# Mutating a nanobody against a HicA toxin

The target is a bacterial addiction module toxin of the HicA family.

Target sequence: MPLSGKDMRKLFLEVGYEIDSGGGKGSHWKLKKSGCPTAIVPNHKTLKPGTEHSLKKLLKAAGGKTK

Starting nanobody, numbered sequentially along the chain: QVQLVETGGGLVQAGGSLRLSCAASGRSLSRYHIAWFRQAPGTEREFVALITVSGSTDYADSVKGRFVISRDNDKNMAYLQMNSLKSEDTAIYYCGAVYRAKNVNLRDEDMYDYWGQGTQVTVSS

The two are predicted to dock like this:
Amino acid sequence: MPLSGKDMRKLFLEVGYEIDSGGGKGSHWKLKKSGCPTAIVPNHKTLKPGTEHSLKKLLKAAGGKTK
Amino acid sequence: QVQLVETGGGLVQAGGSLRLSCAASGRSLSRYHIAWFRQAPGTEREFVALITVSGSTDYADSVKGRFVISRDNDKNMAYLQMNSLKSEDTAIYYCGAVYRAKNVNLRDEDMYDYWGQGTQVTVSS
Repeated sequence: MPLSGKDMRKLFLEVGYEIDSGGGKGSHWKLKKSGCPTAIVPNHKTLKPGTEHSLKKLLKAAGGKTK
Repeated sequence: QVQLVETGGGLVQAGGSLRLSCAASGRSLSRYHIAWFRQAPGTEREFVALITVSGSTDYADSVKGRFVISRDNDKNMAYLQMNSLKSEDTAIYYCGAVYRAKNVNLRDEDMYDYWGQGTQVTVSS
């Protein structure tokens, strides 16, 4: 089942990203974590497969570098 | 992975007081903004109060001066002290949490990623 933008945002927050801007009105959330690339997460009920794949790759890389 | 459980709800006479508790497990709440929302039957979930990671508070106009939100990071708890209760305060009360965030509208229920199951507050006249 495809993730929503809010679902994806939650996963990034769980690995130490913080919301830098967005919410409610915007089309994207900007998420930041020191030493990691900025993650731009669409505020969509269902993420497009390509977007979900790219964000999952970033998520895995960022989670692995928390040490 | 924060689990939240609300307690302290019940039946209370108008003018009375209740203290709701929000117990967290899984992670420390110290880095989370915490809010209370409420929902009466047939309505949308309504913002009540929030407390930020830094301890700043904000309240809905309908509860200002009557409700006080607080947190105890050592016990991993948040609280809502409700005084001078009115019948329109009858609702299910939910605590919500979100990891600290910048430049966001914390009164928006969609900002909160973790929720408890809710606790019923019923105010009788």

Every structure and binding outcome here is a computer prediction, not a laboratory measurement.

## Mutant 1: Asp113Thr

With Asp113Thr, predicted binding is weaker than in the starting design, which serves as the first parent. Asp113, in the nanobody's CDR3 loop, forms a salt bridge with Arg9 and rests against Lys10, both in a target helix. The mutant has no reliable pose to inspect, but neutral threonine cannot form that bridge, which is a likely cause.

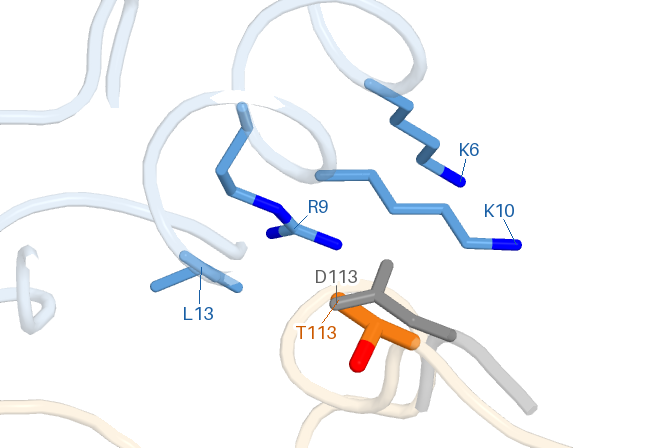
Asp113Thr beside target Lys6, Arg9, Lys10 and Leu13, with the old side chain in gray, the new one in orange and target residues in blue. Dashes in these pictures mark polar contacts in a single prediction; some don't hold up in repeat predictions, and the text doesn't count them.

## Mutant 2: Asp113Ala

Asp113Ala also weakens predicted binding, and its placement is uncertain. Alanine offers only a methyl group to the target's positively charged Arg9 and Lys10, so the missing carboxylate is again the suspect.

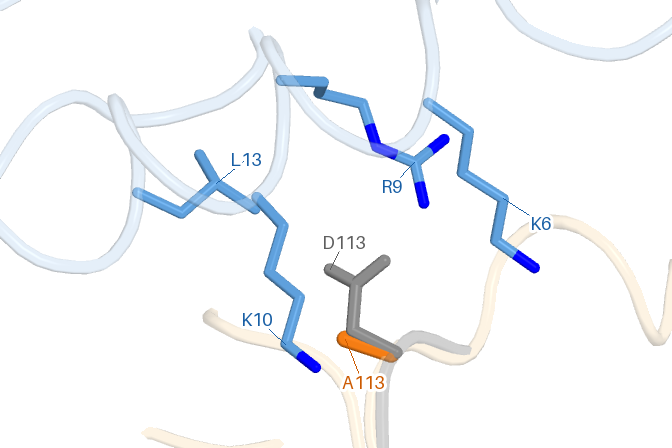
Asp113Ala, laid onto the parent's pose, near target Lys6, Arg9, Lys10 and Leu13.

## Mutant 3: Tyr99Phe/Met111Ala/Asp113Glu

Together, Tyr99Phe/Met111Ala/Asp113Glu give weaker predicted binding. In the parent's CDR3, Tyr99 lies against target Leu13 and Glu18, while Met111 touches Gly23 and hydrogen-bonds through its backbone to Arg9. The mutations remove a hydroxyl, shorten a hydrophobic side chain and lengthen the acid at 113. Glutamate keeps the charge, but with combined changes and no dependable pose, we cannot tell which is responsible.

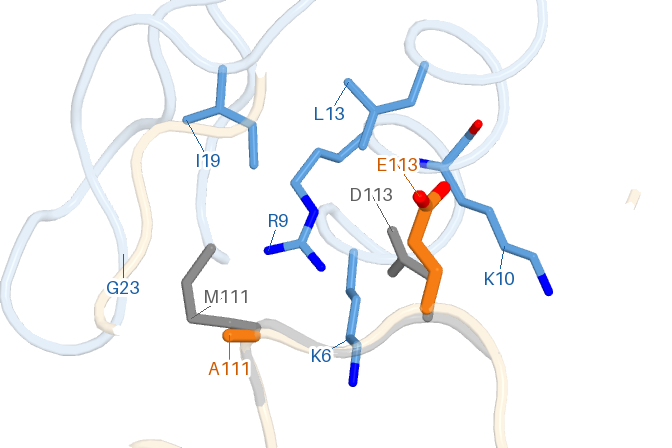
Asp113Glu and Met111Ala, laid onto the parent's pose, with target Lys6, Arg9, Lys10, Leu13, Ile19 and Gly23.

## Mutant 4: Asn103Asp

Predicted binding weakens with Asn103Asp. Asn103, in CDR3, hydrogen-bonds to the backbone of Asp20 and sits against Ser21 on a target strand. Aspartate has nearly the same shape, but it cannot donate a side-chain hydrogen bond and brings negative charge near Asp20. Either could matter, though the mutant's pose is too uncertain to say.

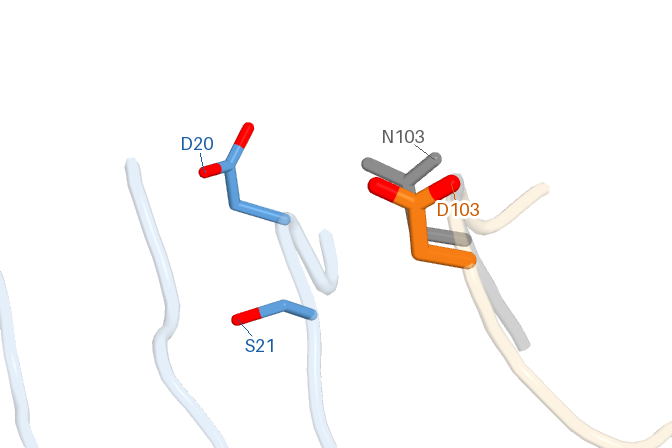
Asn103Asp next to target Asp20 and Ser21.

## Mutant 5: Asn103Trp

Asn103Trp is likewise predicted to bind more weakly, with no settled pose. A bulky indole probably cannot reproduce asparagine's fit against target Asp20 and Ser21. Both replacements are consistent with a site that prefers a small, neutral amide.

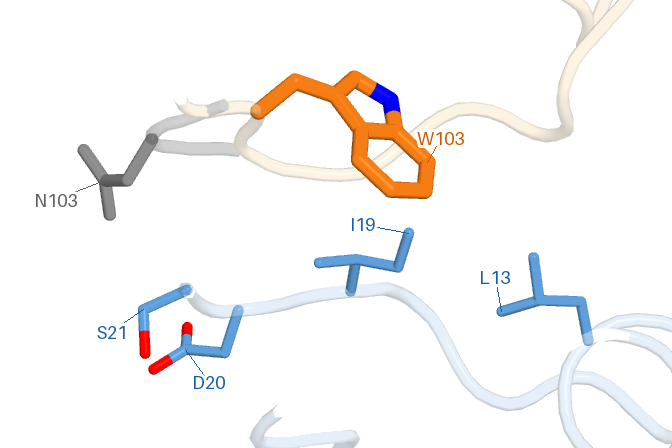
Asn103Trp, laid onto the parent's pose, near target Leu13, Ile19, Asp20 and Ser21.

## Mutant 6: Glu109His

Glu109His leaves predicted binding about the same, and the parent stays. Either side chain at this CDR3 position only grazes target Lys6, which may be why the charge matters little. The neighboring nanobody residue, Asp110, loses its backbone hydrogen bond to target Arg9 at no evident cost.

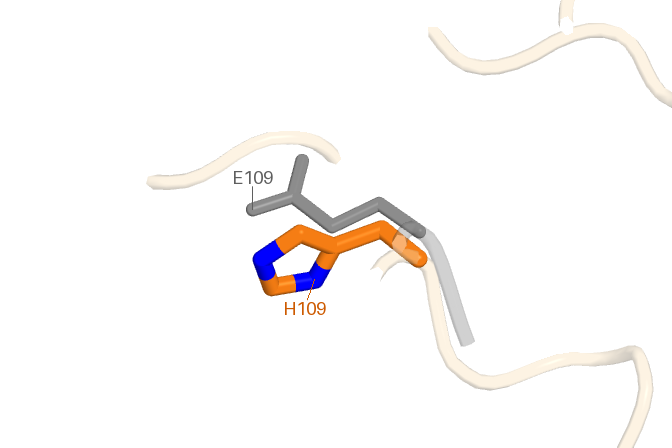
Glu109His, with no target residue close enough to be drawn.

## Mutant 7: Val104Met

The Val104Met mutant has weaker predicted binding. Val104, in CDR3, makes a hydrophobic contact with Ile19 on the target strand. Methionine is hydrophobic too, but longer and more flexible, so compact shape may be what counts. The mutant yields no trustworthy pose to check this against.

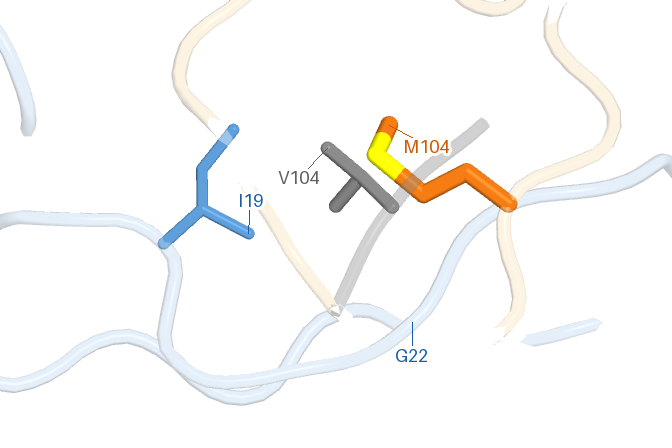
Val104Met near target Ile19 and Gly22.

## Mutant 8: Met111Leu

Met111Leu makes predicted binding stronger, and this mutant becomes the parent. Position 111 keeps its backbone hydrogen bond to target Arg9, while its side chain now rests on Trp29 instead of Gly23. Branched, less flexible leucine may fit this spot more snugly. Nanobody Asp110 again gives up its hydrogen bond to Arg9, so that bond appears dispensable.

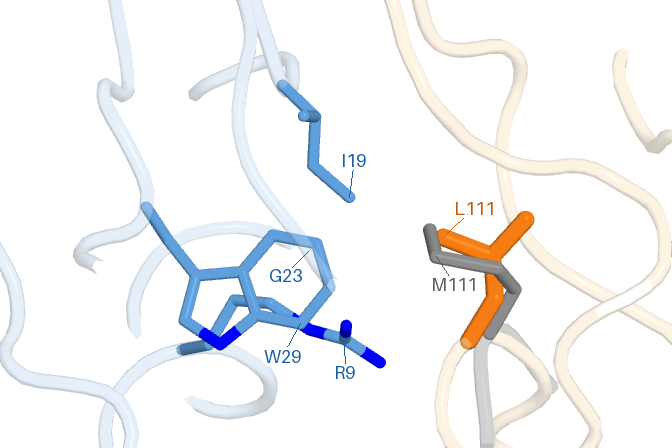
Met111Leu among target Arg9, Ile19, Gly23 and Trp29.

## Mutant 9: Asn103Trp/Asn105Asp/Asp110Gln

Predicted binding is much weaker for Asn103Trp/Asn105Asp/Asp110Gln, all in CDR3. In this parent, Asn103 contacts target Asp20 and Ser21 and also forms a backbone hydrogen bond with Gly22. Asn105 has no lasting contact, and Asp110 bonds through its backbone to Lys6. The mutant cannot be placed reliably. Asn103Trp was unfavorable alone and may contribute, but the effects of the other mutations cannot be separated out.

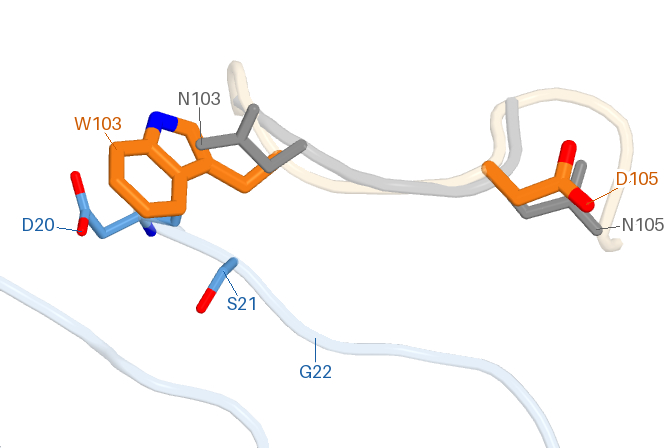
Asn103Trp and Asn105Asp, laid onto the parent's pose, beside target Asp20, Ser21 and Gly22.

## Mutant 10: Tyr114Trp

Tyr114Trp sharply weakens predicted binding. Tyr114, at the end of CDR3, lies against Lys10 on the target helix. Tryptophan is still aromatic, but its larger ring system may not fit there, an inference made without a credible pose for the mutant.

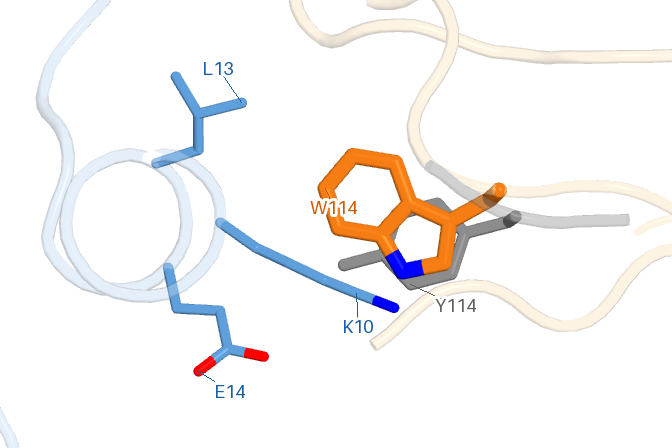
Tyr114Trp alongside target Lys10, Leu13 and Glu14.

## Mutant 11: Tyr32Phe/His33Asn/Lys102Arg

For Tyr32Phe/His33Asn/Lys102Arg, predicted binding is stronger, and all three mutations carry forward. CDR1 positions 32 and 33 make no consistent target contact before or after. In CDR3, Arg102 keeps lysine's backbone hydrogen bond with target Ile19 and its packing against Asp20, and adds a salt bridge to Asp20, a pairing well suited to arginine's broad guanidinium group.

Elsewhere, nanobody Arg27 gains a salt bridge with target Glu14, while Tyr99 and Arg100 stop packing against target Glu18. The new bridges plausibly explain the gain, but no single mutation can be credited.

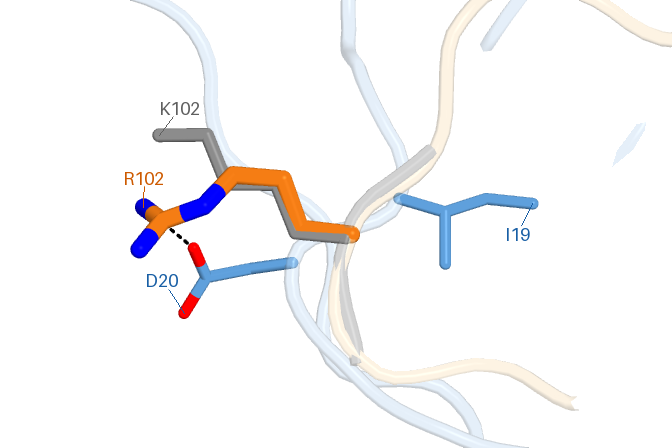
Lys102Arg beside target Ile19 and Asp20.

## Mutant 12: Tyr114Trp

On the new parent, Tyr114Trp again gives much weaker predicted binding and an unresolved pose. Here Tyr114 hydrogen-bonds to target Glu14 as well as lying against Lys10, and tryptophan lacks its hydroxyl. Since the mutation also hurt in a parent without that bond, size or shape is the likelier shared cause.

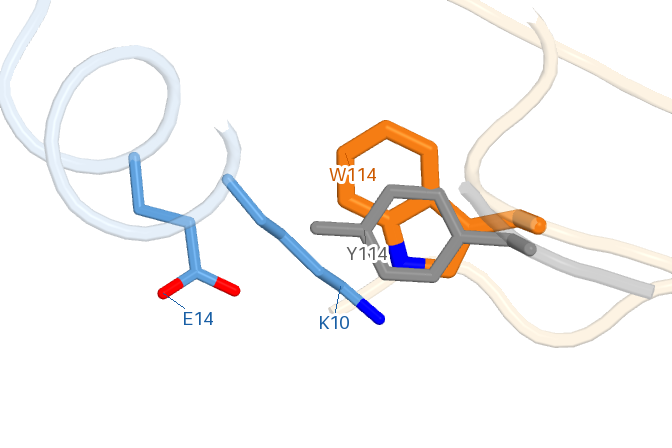
Tyr114Trp near target Lys10 and Glu14.

## Mutant 13: Asp113Ala

Asp113Ala leaves predicted binding far weaker than in the current parent, where Asp113 still pairs with target Arg9 and touches Lys10. The mutant has no convincing pose. The salt bridges gained elsewhere apparently do not make up for losing this aspartate.

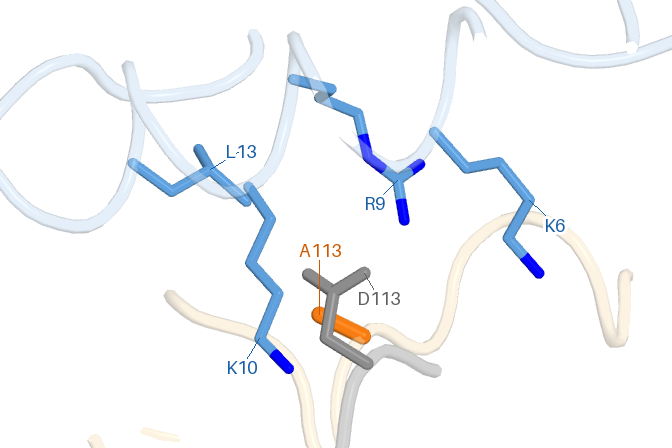
Asp113Ala with target Lys6, Arg9, Lys10 and Leu13.

## Mutant 14: Arg27Tyr

With Arg27Tyr, predicted binding is weaker. Arg27 reaches from CDR1 to form a salt bridge with Glu14 on the target helix, whereas uncharged tyrosine finds no stable contact. This suggests that the bridge contributes to the interface.

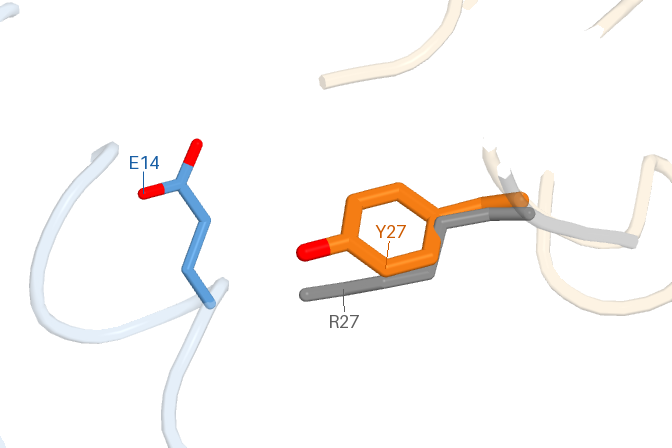
Arg27Tyr near target Glu14.

## Mutant 15: Ala101Gly

Predicted binding is essentially unchanged by Ala101Gly, which is not kept. Removing this CDR3 methyl group reduces packing on target Ile19 to a glancing touch. Meanwhile, nanobody Val104 gains contact with Ile19 and Tyr99 with Glu14, which may offset the loss.

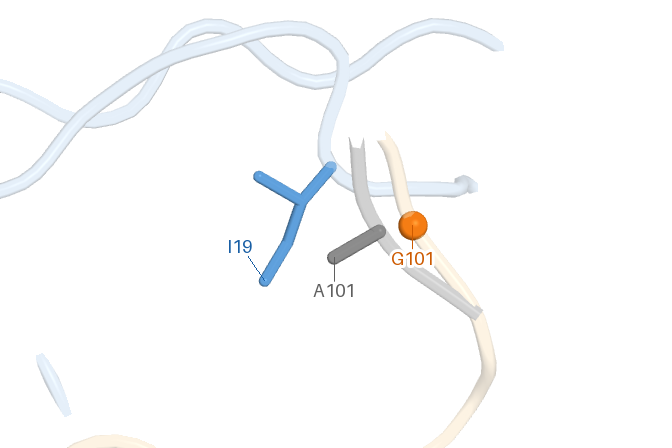
Ala101Gly next to target Ile19.

## Mutant 16: Val98Ile

Val98Ile strengthens predicted binding and gives a new parent. Val98, near the start of CDR3, only brushes target Arg9, and isoleucine brushes Leu13 as well. The extra carbon may fill a little space or steady the loop, but such light contacts do not fully explain the gain.

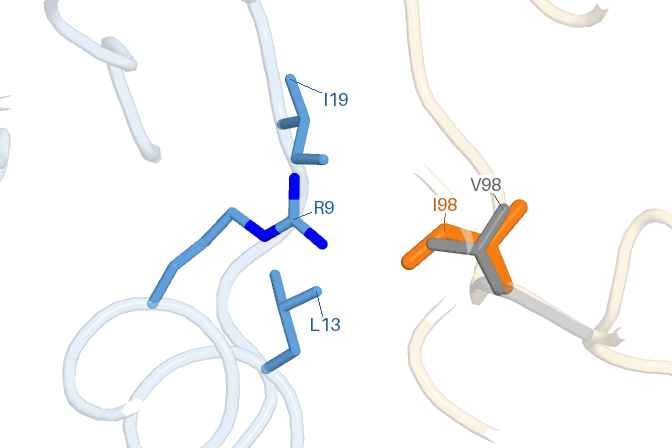
Val98Ile near target Arg9, Leu13 and Ile19.

## Mutant 17: Leu111Met

Reverting with Leu111Met makes predicted binding much weaker, so leucine stays. Both residues make the same backbone hydrogen bond to target Arg9, and the earlier Trp29 contact is not evident in this parent, so the contacts do not account for the drop. Still, the swap favors leucine in both directions, perhaps through its effect on the loop's shape.

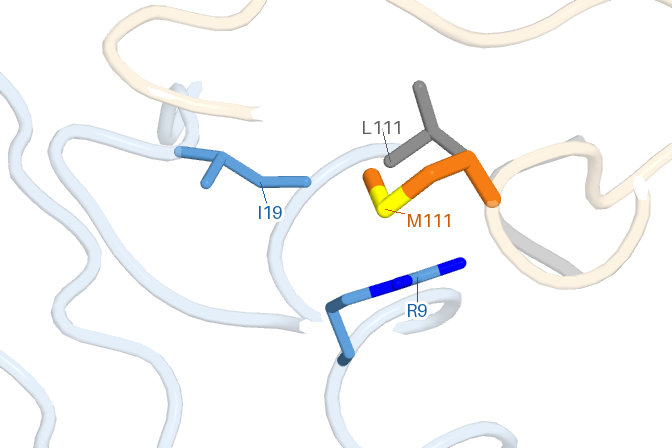
Leu111Met beside target Arg9 and Ile19.

## The final design

The best design is mutant 16, which carries Tyr32Phe/His33Asn/Val98Ile/Lys102Arg/Met111Leu. Its predicted binding is much stronger than the starting nanobody's, although the modelled interface is only moderately certain.

Final sequence: QVQLVETGGGLVQAGGSLRLSCAASGRSLSRFNIAWFRQAPGTEREFVALITVSGSTDYADSVKGRFVISRDNDKNMAYLQMNSLKSEDTAIYYCGAIYRARNVNLRDEDLYDYWGQGTQVTVSS

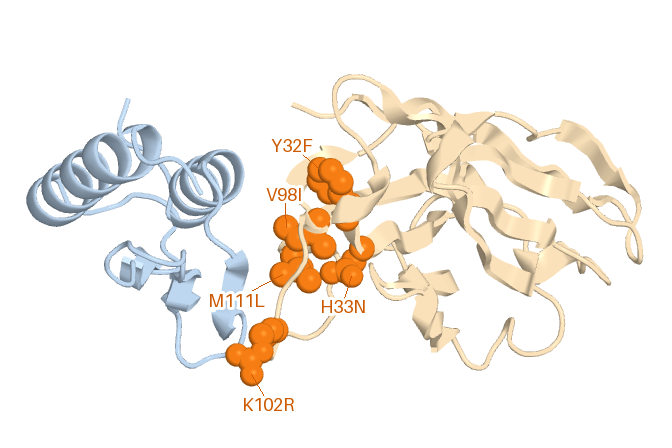
The final complex, with the target in pale blue, the nanobody in pale orange and side chains that differ from the start as orange spheres.

## What this target wants from a binder

The predictions favor a binder that spans the target's helix and strand, mostly through CDR3, and complements their charges. On the helix, they favor aspartate at nanobody position 113 facing Arg9 and Lys10, tyrosine at 114 against Lys10 and Glu14, and arginine at 27 to pair with Glu14. The backbone of nanobody residues 110 to 112 hydrogen-bonds to Lys6 and Arg9, and Tyr99 covers Leu13.

Along the strand, the favored design pairs its Arg100 with target Glu18 and its Arg102 with Asp20, although neither arginine was tested alone. The backbone at 102 bonds to Ile19, and position 103 prefers the neutral amide of asparagine beside Asp20 and Ser21.

Among hydrophobic residues, the predictions favor branched side chains: isoleucine at 98, valine at 104 and leucine at 111. Positions 101 and 109 each tolerate the one substitution tried. The changes to avoid are removing the charge at 113 or 27, placing an acid at 103, putting tryptophan at 103 or 114, and using methionine at 104 or 111.